The target here is the large ribosomal subunit protein uL18, or possibly one domain of it; in the ribosome this protein binds 5S rRNA, and its surface is rich in positive charge. Everything below about structure or binding was computed, not measured at the bench.

Target sequence: MKITRKAATQRRHRRIRRKVFGTPERPRLAVFRSHRHIYAQVIDDVAQHTLVSASTLDRELREAFKDIGTATREAAAVVGRSVAQRALQAGICQVVFDRGGKLYHGRVQALAEAAREAGLQF

The site has two characters. One part is a basic rim: Arg12, Arg15, Arg17, Arg18, Lys19, Arg33 and Arg36, with His35 and His37 nearby. The other is a strand surface where Phe32, Tyr39 and Ile43 offer something greasy to cover, with Gln41, Gln48 and Thr50 adding polar edges. The binder was a 65-residue, three-helix minibinder.

Starting binder sequence: DEEWDEATDEGKEILAADPSVSVSEKAQAFIKKLRDEYGFDYPEDFLLKFVEAVLVDLEEEEAEQ

Predicted starting complex, target first:
Amino acid sequence: MKITRKAATQRRHRRIRRKVFGTPERPRLAVFRSHRHIYAQVIDDVAQHTLVSASTLDRELREAFKDIGTATREAAAVVGRSVAQRALQAGICQVVFDRGGKLYHGRVQALAEAAREAGLQF
Amino acid sequence: DEEWDEATDEGKEILAADPSVSVSEKAQAFIKKLRDEYGFDYPEDFLLKFVEAVLVDLEEEEAEQ
């Protein structure tokens, strides 16, 4: 069982060209989403591991998602604020934002804007 | 947006397939596809978190049935 999307199979596969590299001093803020949830991770690419993370699955944030859902721009903002606060508490003030080669819009934009408003520099 | 949706759908098929194949083997196959076909150049712990996210989506979808 390989691919069920016939049109996607015949198109060139998209390739995310990473132009963003995180260091311990300025780690990479990467965002991804599933159909139902949103995840943000601050990654040290030198050490090849995640330093802090936040997501719509966090029990600490559960109350914030009750009225707004987990797959919305509002939920993305909550996640962005939380990951920024956790990064700042860990001594991480500056990051490089990895939008995965896509334009800066939608839930990714909402997350990033909330992270900046919380004090994370990028 | 479309790339993550496609990856998610494909991951659901991989992870839900053939129960005789371990989840670990399916996860590694999915990670290889993410790197090779979608160009997701991320550390393994990031990609494993994405695999976990797809599994959570499957569980939630099944619970709604």

In the starting model, the binder's third helix did much of the work. Its Phe46, Lys49 and Phe50 covered the target's strands, while Asp57, Glu60 and Glu64 reached the Ser34 to His37 stretch. The first helix put acids near target arginines, and the loop before helix 3 added Tyr42 and Pro43. Each step below was tried on the best design so far, which I'll call the parent sequence.

The first step paired D45S with F46L, both early in helix 3. Asp45 had packed against the target's His49 and hydrogen-bonded to Thr50, while Phe46 covered Ala30, Phe32, Gln41 and Ile43. The double mutation seems to hurt, going by the prediction, so the parent stayed. The model didn't settle on a placement for either new side chain. Both are smaller, so lost coverage is a plausible reason, but the two can't be separated.

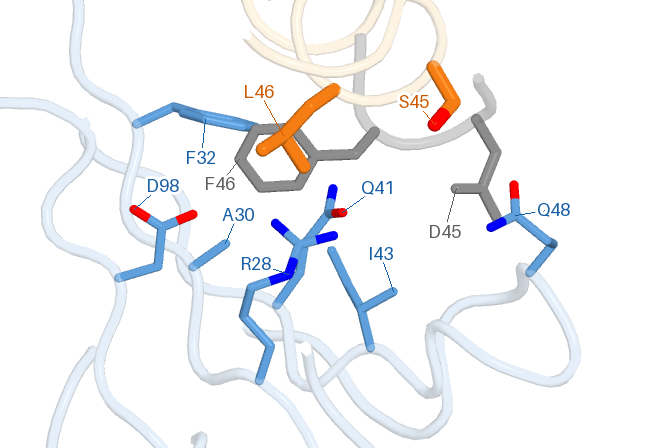
D45S and F46L on the binder (old side chains gray, new ones orange), with target residues including Phe32, Gln41, Ile43 and Gln48 in blue. Here and below, any dashes link polar atoms that lie close in one sampled model; the text counts only contacts that most of the models share.

Next came D57S, further along helix 3. Asp57 had hydrogen-bonded to the target's Ser34 and to the backbone of His35 and Arg36. As far as binding the target goes, D57S was predicted to be detrimental, and it was dropped. No reliable new contacts came out of the model. Serine is still polar but has no charge, which probably matters beside so basic a stretch.

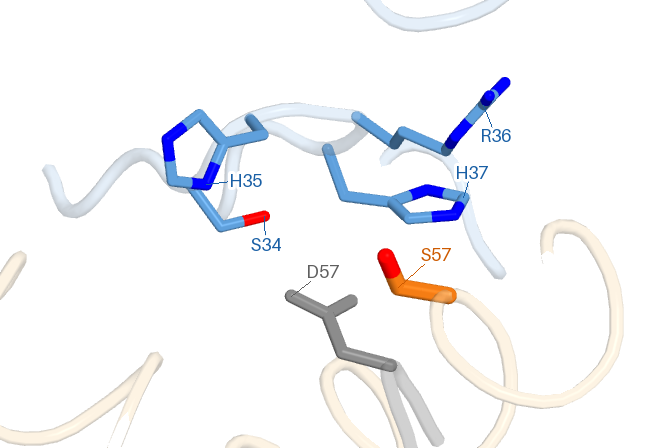
D57S on the binder, with the target's Ser34, His35, Arg36 and His37.

The third step combined E13N, in helix 1, with P43W, in the loop before helix 3. Glu13 had no lasting contact with the target; Pro43 packed on Ile43 and Gln48. In this variant, the bond with the target was modelled as weaker than in the parent sequence, which was kept. Neither new residue was placed dependably. Tryptophan is much bulkier than proline and may not have fitted, though E13N came along with it.

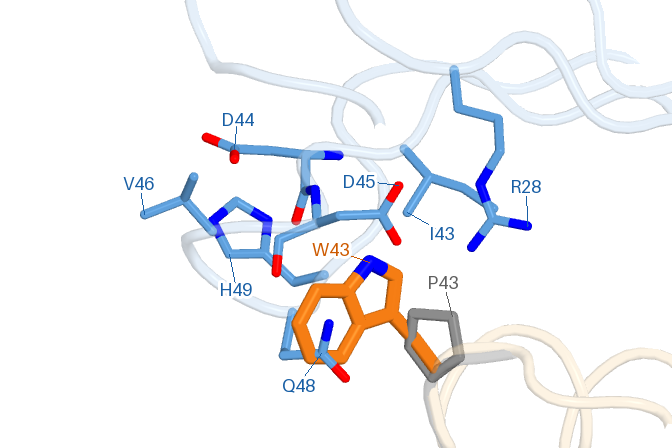
P43W on the binder, laid onto the earlier pose, near the target's Arg28, Ile43, Gln48 and His49.

E37K, in helix 2, swapped an acid for a base. Glu37 had only grazed the target's His13 and Arg14. For the E37K variant, we'd expect binding to be about on par with the parent's, so the parent stayed in place. Lys37 made no lasting contact, and the binder's Trp4 lost its packing on Phe32. A residue this marginal probably has little to lose, even when its charge flips.

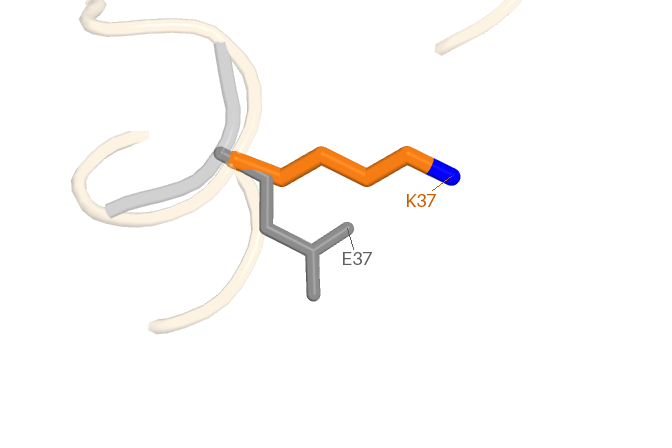
E37K on the binder, old binder laid onto the new pose, with no target residue close enough to be drawn.

Then F40L, in the loop after helix 2, was tried together with A53S in helix 3. Phe40 had packed on the target's Ile16, and Ala53 on Tyr39. The variant binds the target worse, probably, and was not kept. The new contacts couldn't be read. Leucine gives up an aromatic ring and serine adds polarity against Tyr39; either might be to blame.

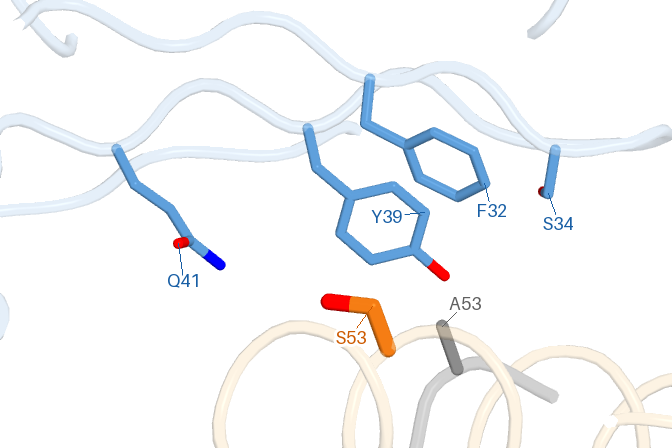
A53S on the binder, with the target's Phe32, Ser34, Tyr39 and Gln41.

F46W tested the central Phe46 on its own, at the spot where it covered Ala30, Phe32, Gln41 and Ile43. Compared with the parent sequence, it was predicted to reduce affinity for the target, and the parent remained. The model offered no trustworthy position for the tryptophan. Since it is still aromatic and greasy, its extra size is the likeliest problem.

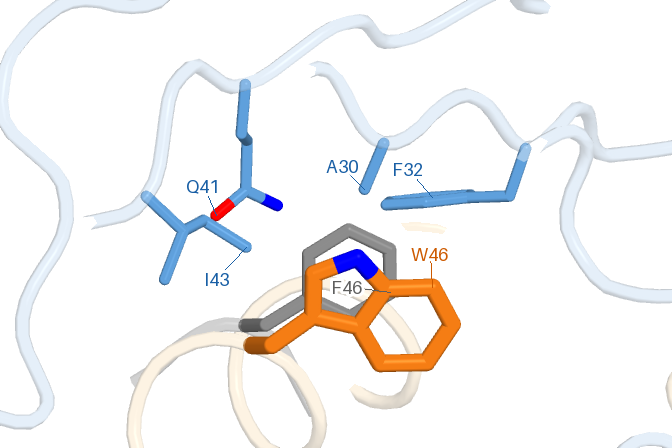
F46W on the binder, with the target's Ala30, Phe32, Gln41 and Ile43.

E60D, late in helix 3, kept the charge but shortened the side chain. Glu60 had formed a salt bridge with the target's Arg36 and a hydrogen bond with His37. The mutation seems to hurt, at least in the model, and was set aside. Asp60 had no well-defined contacts. The shorter acid may simply not reach as well.

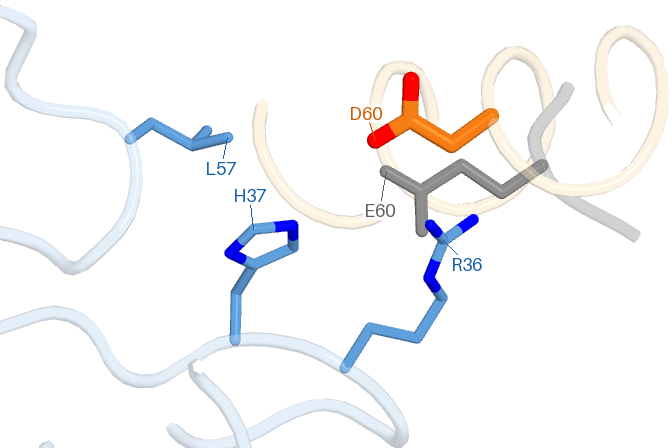
E60D on the binder, with the target's Arg36, His37 and Leu57.

The next step joined W4Y in helix 1 with D45W in helix 3. Trp4 had packed on the target's Phe32; Asp45 had the His49 and Thr50 contacts described earlier. As far as binding the target goes, the pair was predicted to be beneficial, and it became the new parent sequence. The binder shifted on the target. Tyr4 now hydrogen-bonded to the backbone of Val31 and packed on Arg33, while Trp45 packed on Ile43, Gln48 and His49. Glu3 and Glu61 gained salt bridges with Arg17 and Arg36, and Phe40 packed on Arg17. In exchange, Pro43 lost Ile43 and Gln48, and Phe46 lost Gln41. More aromatic coverage at position 45 could have helped, but the pair's shares can't be told apart.

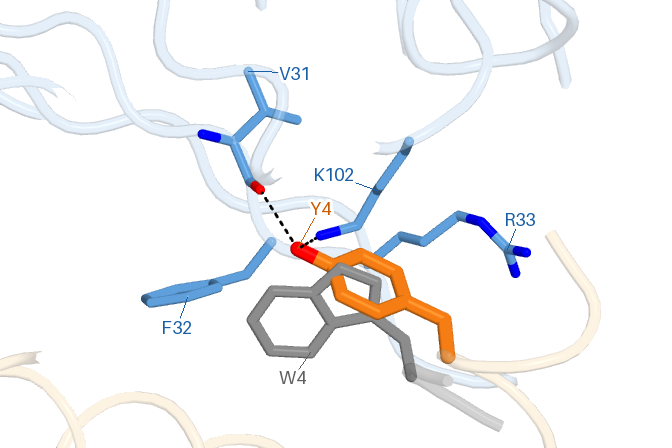
W4Y on the binder, with the target's Val31, Phe32, Arg33 and Lys102.

Y4N and E6A followed, both in helix 1. Tyr4 had the Val31 and Arg33 contacts just described, and Glu6 had no lasting one. In this variant, the bond with the target was predicted to be far weaker than in the parent sequence, so neither mutation was carried forward. No dependable contacts replaced the old ones. Asparagine has no ring to lay against Arg33, a likely part of the loss, although removing Glu6's negative charge may have added to it.

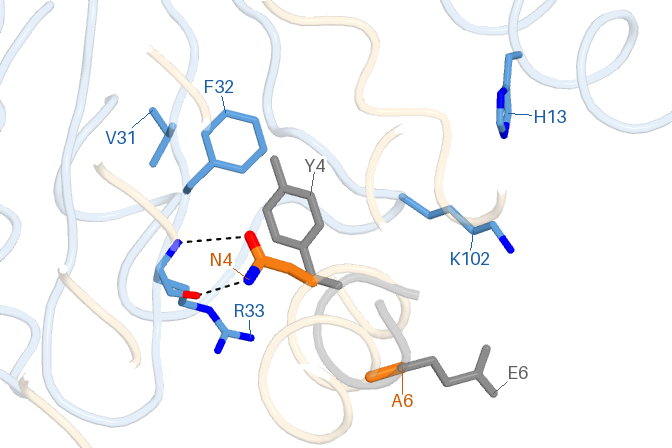
Y4N and E6A on the binder, with the target's His13, Val31, Phe32, Arg33 and Lys102.

E60L returned to the Arg36 and His37 contact, this time removing the charge. Glu60 still held its salt bridge to Arg36 and its hydrogen bond to His37. For the E60L variant, we'd expect binding to be far weaker than the parent's, and the parent was retained. Leu60 wasn't placed reliably. A greasy side chain can't pair with an arginine's charge, which fits the size of the drop.

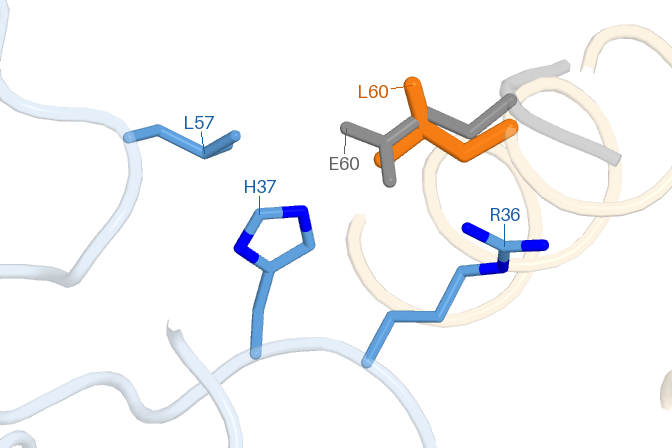
E60L on the binder, laid onto the earlier pose, with the target's Arg36, His37 and Leu57.

Now T8L, in helix 1, was paired with E52K, in helix 3. Thr8 had packed on the target's His35, and Glu52 touched nothing on the target for long. The variant binds the target better, probably, and it took over as the parent sequence. Leu8 packed on both Ser34 and His35, while Lys52 still had no lasting contact. Elsewhere, Tyr4 now hydrogen-bonded to the backbone of Arg33 and Lys49 to Gln41; Asp1's backbone hydrogen bond to Arg33 and Glu3's salt bridge with Arg17 were lost. Leucine's larger greasy surface is a reasonable explanation, but E52K's share is unknown.

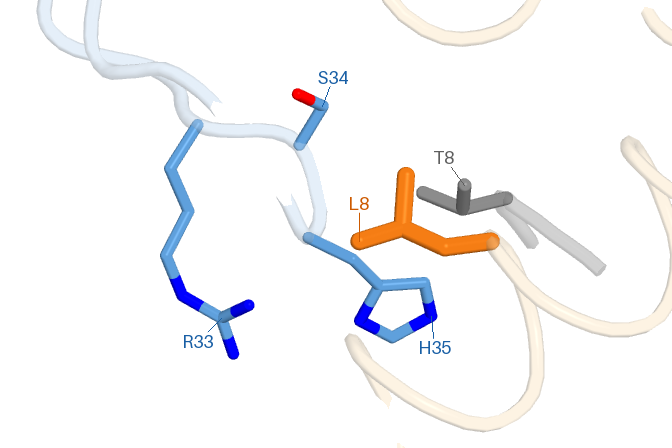
T8L on the binder, with the target's Arg33, Ser34 and His35.

Y4R put a positive charge at position 4, where Tyr4 was hydrogen-bonding to the backbone of Arg33 and packing on Arg33 and Leu103. Compared with the parent sequence, it was predicted to reduce affinity for the target sharply, and it was rejected. The arginine's placement was too uncertain to interpret. Repulsion from the target's Arg33 is the obvious suspect.

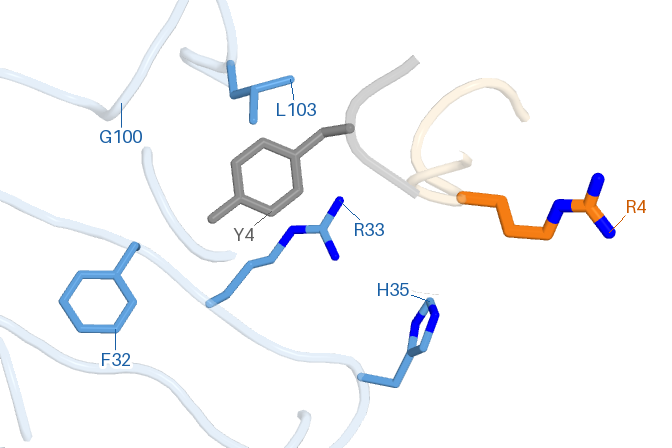
Y4R on the binder, laid onto the earlier pose, with the target's Phe32, Arg33, His35, Gly100 and Leu103.

F40D replaced a loop aromatic with an acid. By this point Phe40 had only a light touch on the target's Gly100. The mutation seems to hurt badly, by the model's reckoning, and the parent was left unchanged. No firm contacts were seen for Asp40. So slight a contact doesn't explain so large a loss; perhaps Phe40 matters more to the binder's own fold.

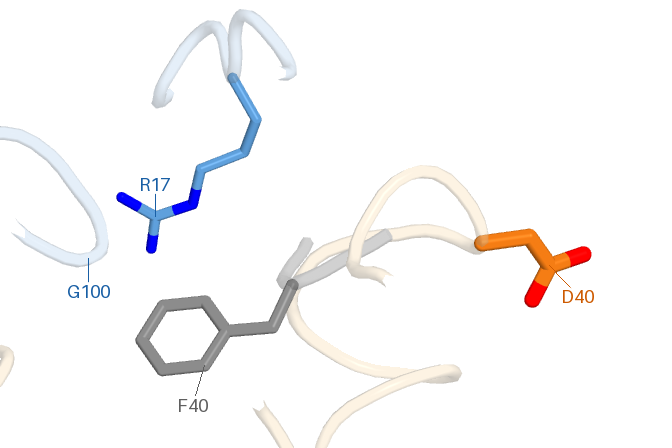
F40D on the binder, laid onto the earlier pose, with the target's Arg17 and Gly100.

F40D was then tried again, alongside Y42N in the same loop. Phe40 was as before, while Tyr42 packed on the target's Lys19 and hydrogen-bonded to Asp98. As far as binding the target goes, the pair was predicted to be strongly detrimental, so it too was discarded. Neither replacement could be positioned with any certainty. F40D alone had already come out about as badly, so this says little about Y42N.

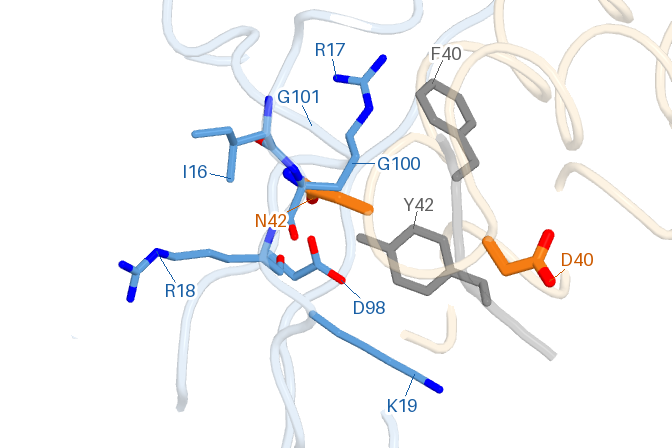
F40D and Y42N on the binder, laid onto the earlier pose, with target residues including Arg17, Lys19, Asp98 and Gly100.

F40Y and P43L came next, again in that loop. Phe40 still just grazed Gly100, and Pro43 lightly touched Lys19. In this variant, the bond with the target was modelled as much weaker than in the parent sequence, which held its place. The new side chains' contacts stayed unresolved. Leucine lacks proline's rigidity, which may have loosened the loop, but F40Y could be responsible instead.

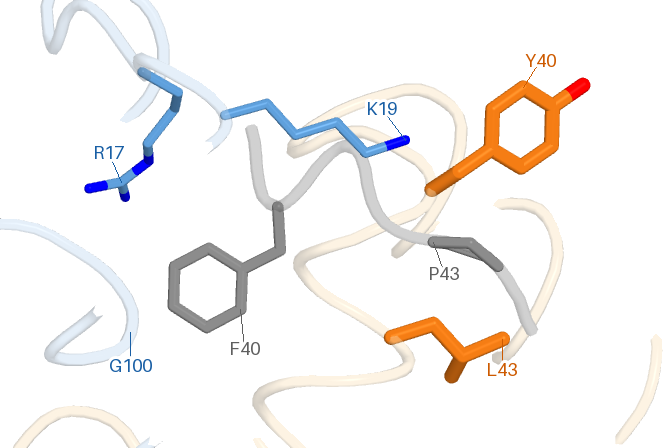
F40Y and P43L on the binder, laid onto the earlier pose, with the target's Arg17, Lys19 and Gly100.

The following step changed two helix 1 residues, D5Y and L8E. Asp5 had a salt bridge with the target's Arg33 and packed on His35; Leu8 packed on Ser34 and His35. For this variant, we'd expect binding to be weaker than the parent's, so the parent was kept. This time the contacts were readable. Tyr5 packed on Arg33 and His35 and hydrogen-bonded to Arg107, and Glu8 kept Leu8's packing while hydrogen-bonding to the backbone of His35. Phe46 gained Phe32, but Glu3 lost Arg15 and Tyr4 lost its hydrogen bond to Arg33's backbone. Losing the Asp5 to Arg33 charge pair may have outweighed the gains.

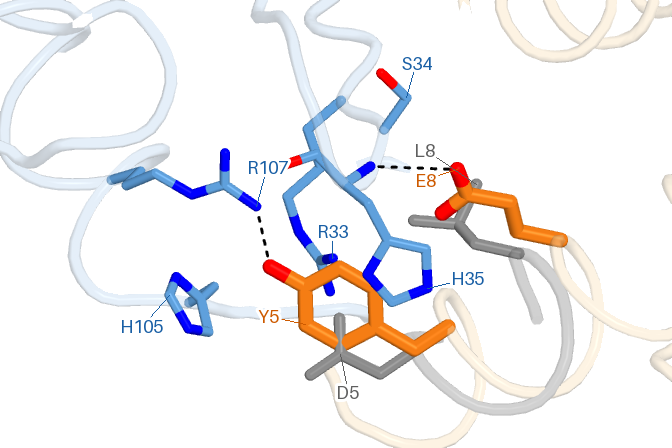
D5Y and L8E on the binder, with the target's Arg33, Ser34, His35, His105 and Arg107.

S24E sat at the start of helix 2, where Ser24 had no lasting contact with the target. The variant binds the target far better, probably, and became the parent sequence. Glu24 didn't make a lasting contact either. Elsewhere, Tyr42 packed on Asp98 and Lys49 hydrogen-bonded to Thr50. Those small gains don't really account for so large a change; an added negative charge facing a basic target may help from a distance.

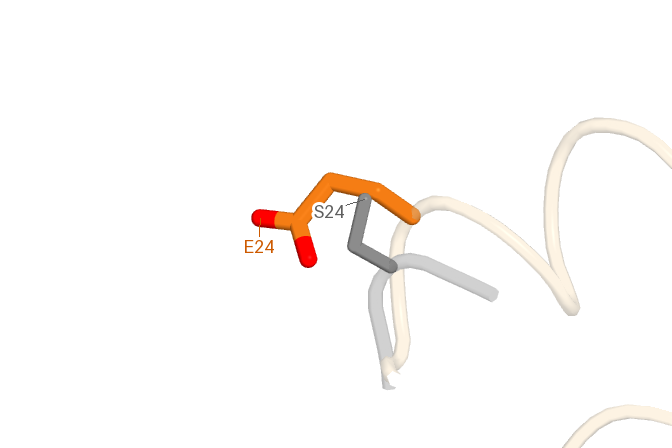
S24E on the binder, with no target residue close enough to be drawn.

P43R tested the loop proline alone, while it was lightly touching the target's Lys19. Compared with the parent sequence, it was predicted to reduce affinity for the target by a wide margin, and it was not adopted. Arg43 had no clear resting place in the model. Loss of proline's rigidity is a plausible cause, and would also fit the earlier changes here.

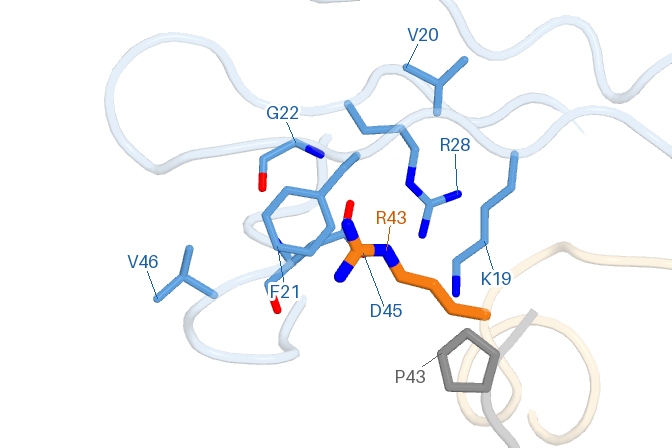
P43R on the binder, laid onto the earlier pose, with target residues including Lys19, Arg28, Asp45 and Val46.

Y4F and F46Y were tried together, one removing a hydroxyl and the other adding one. Tyr4 had hydrogen-bonded to the backbone of Arg33 and packed on Arg33 and Leu103; Phe46 had packed on Arg28, Ala30 and Ile43. The double mutation seems to hurt a great deal, according to the prediction, and the parent stood. No solid new contacts emerged. Phe4 can't make the tyrosine's hydrogen bond, and Tyr46 brings polarity to a greasy patch, but the blame can't be divided.

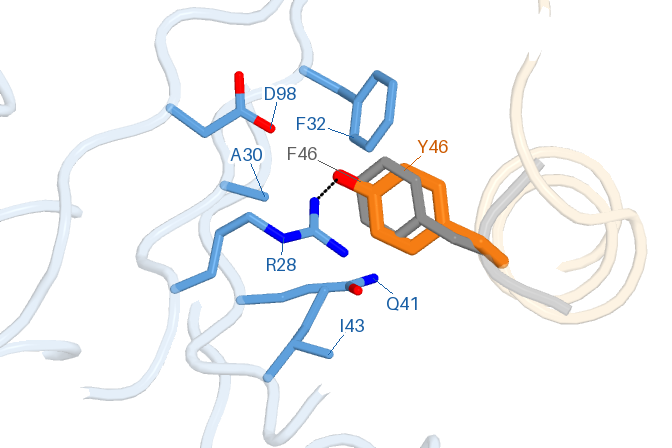
F46Y on the binder, with target residues including Arg28, Ala30, Phe32 and Ile43.

That left the S24E variant as the overall best, carrying W4Y, T8L, S24E, D45W and E52K relative to the start. It was predicted to bind far better than the starting design.

Final binder sequence: DEEYDEALDEGKEILAADPSVSVEEKAQAFIKKLRDEYGFDYPEWFLLKFVKAVLVDLEEEEAEQ

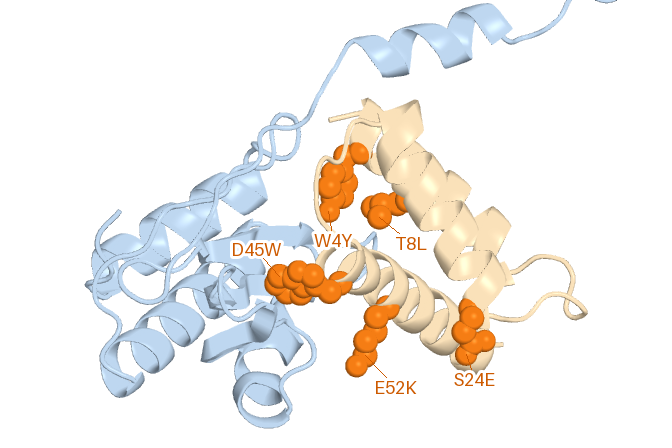
The whole final complex, target in pale blue and binder in pale orange, with the side chains that differ from the start as orange spheres.

So what does this target want from a binder? The predictions favor acids facing the basic stretch around Arg33 to His37. Position 60 has the clearest case: it seems to need both the charge and the length of glutamate, since aspartate and leucine each lost on their own. Asp57 also looks worth keeping, because serine alone was worse. Asp5 pairs with Arg33, but its only replacement came with L8E, so that lesson is softer.

Over the strands, the predictions favor phenylalanine at position 46. Tryptophan alone was worse there, and leucine and tyrosine lost in company. Tryptophan at 45 and tyrosine at 4 arrived together, so their individual value is uncertain, though arginine at 4 was clearly disfavored by itself. Leucine at 8 offers greasy cover for Ser34 and His35, with the caveat that it came in with E52K.

In the loop, I'd leave Phe40 and Pro43 alone: F40D and P43R each did very badly without a partner, despite light contacts with the target. Avoid adding positive charge where the binder meets the target's arginines and lysines. Away from the contacts, charge is harder to call: E37K made little difference, while S24E gave a large predicted gain that its contacts don't explain. Positions like that deserve testing too, not just the ones that touch.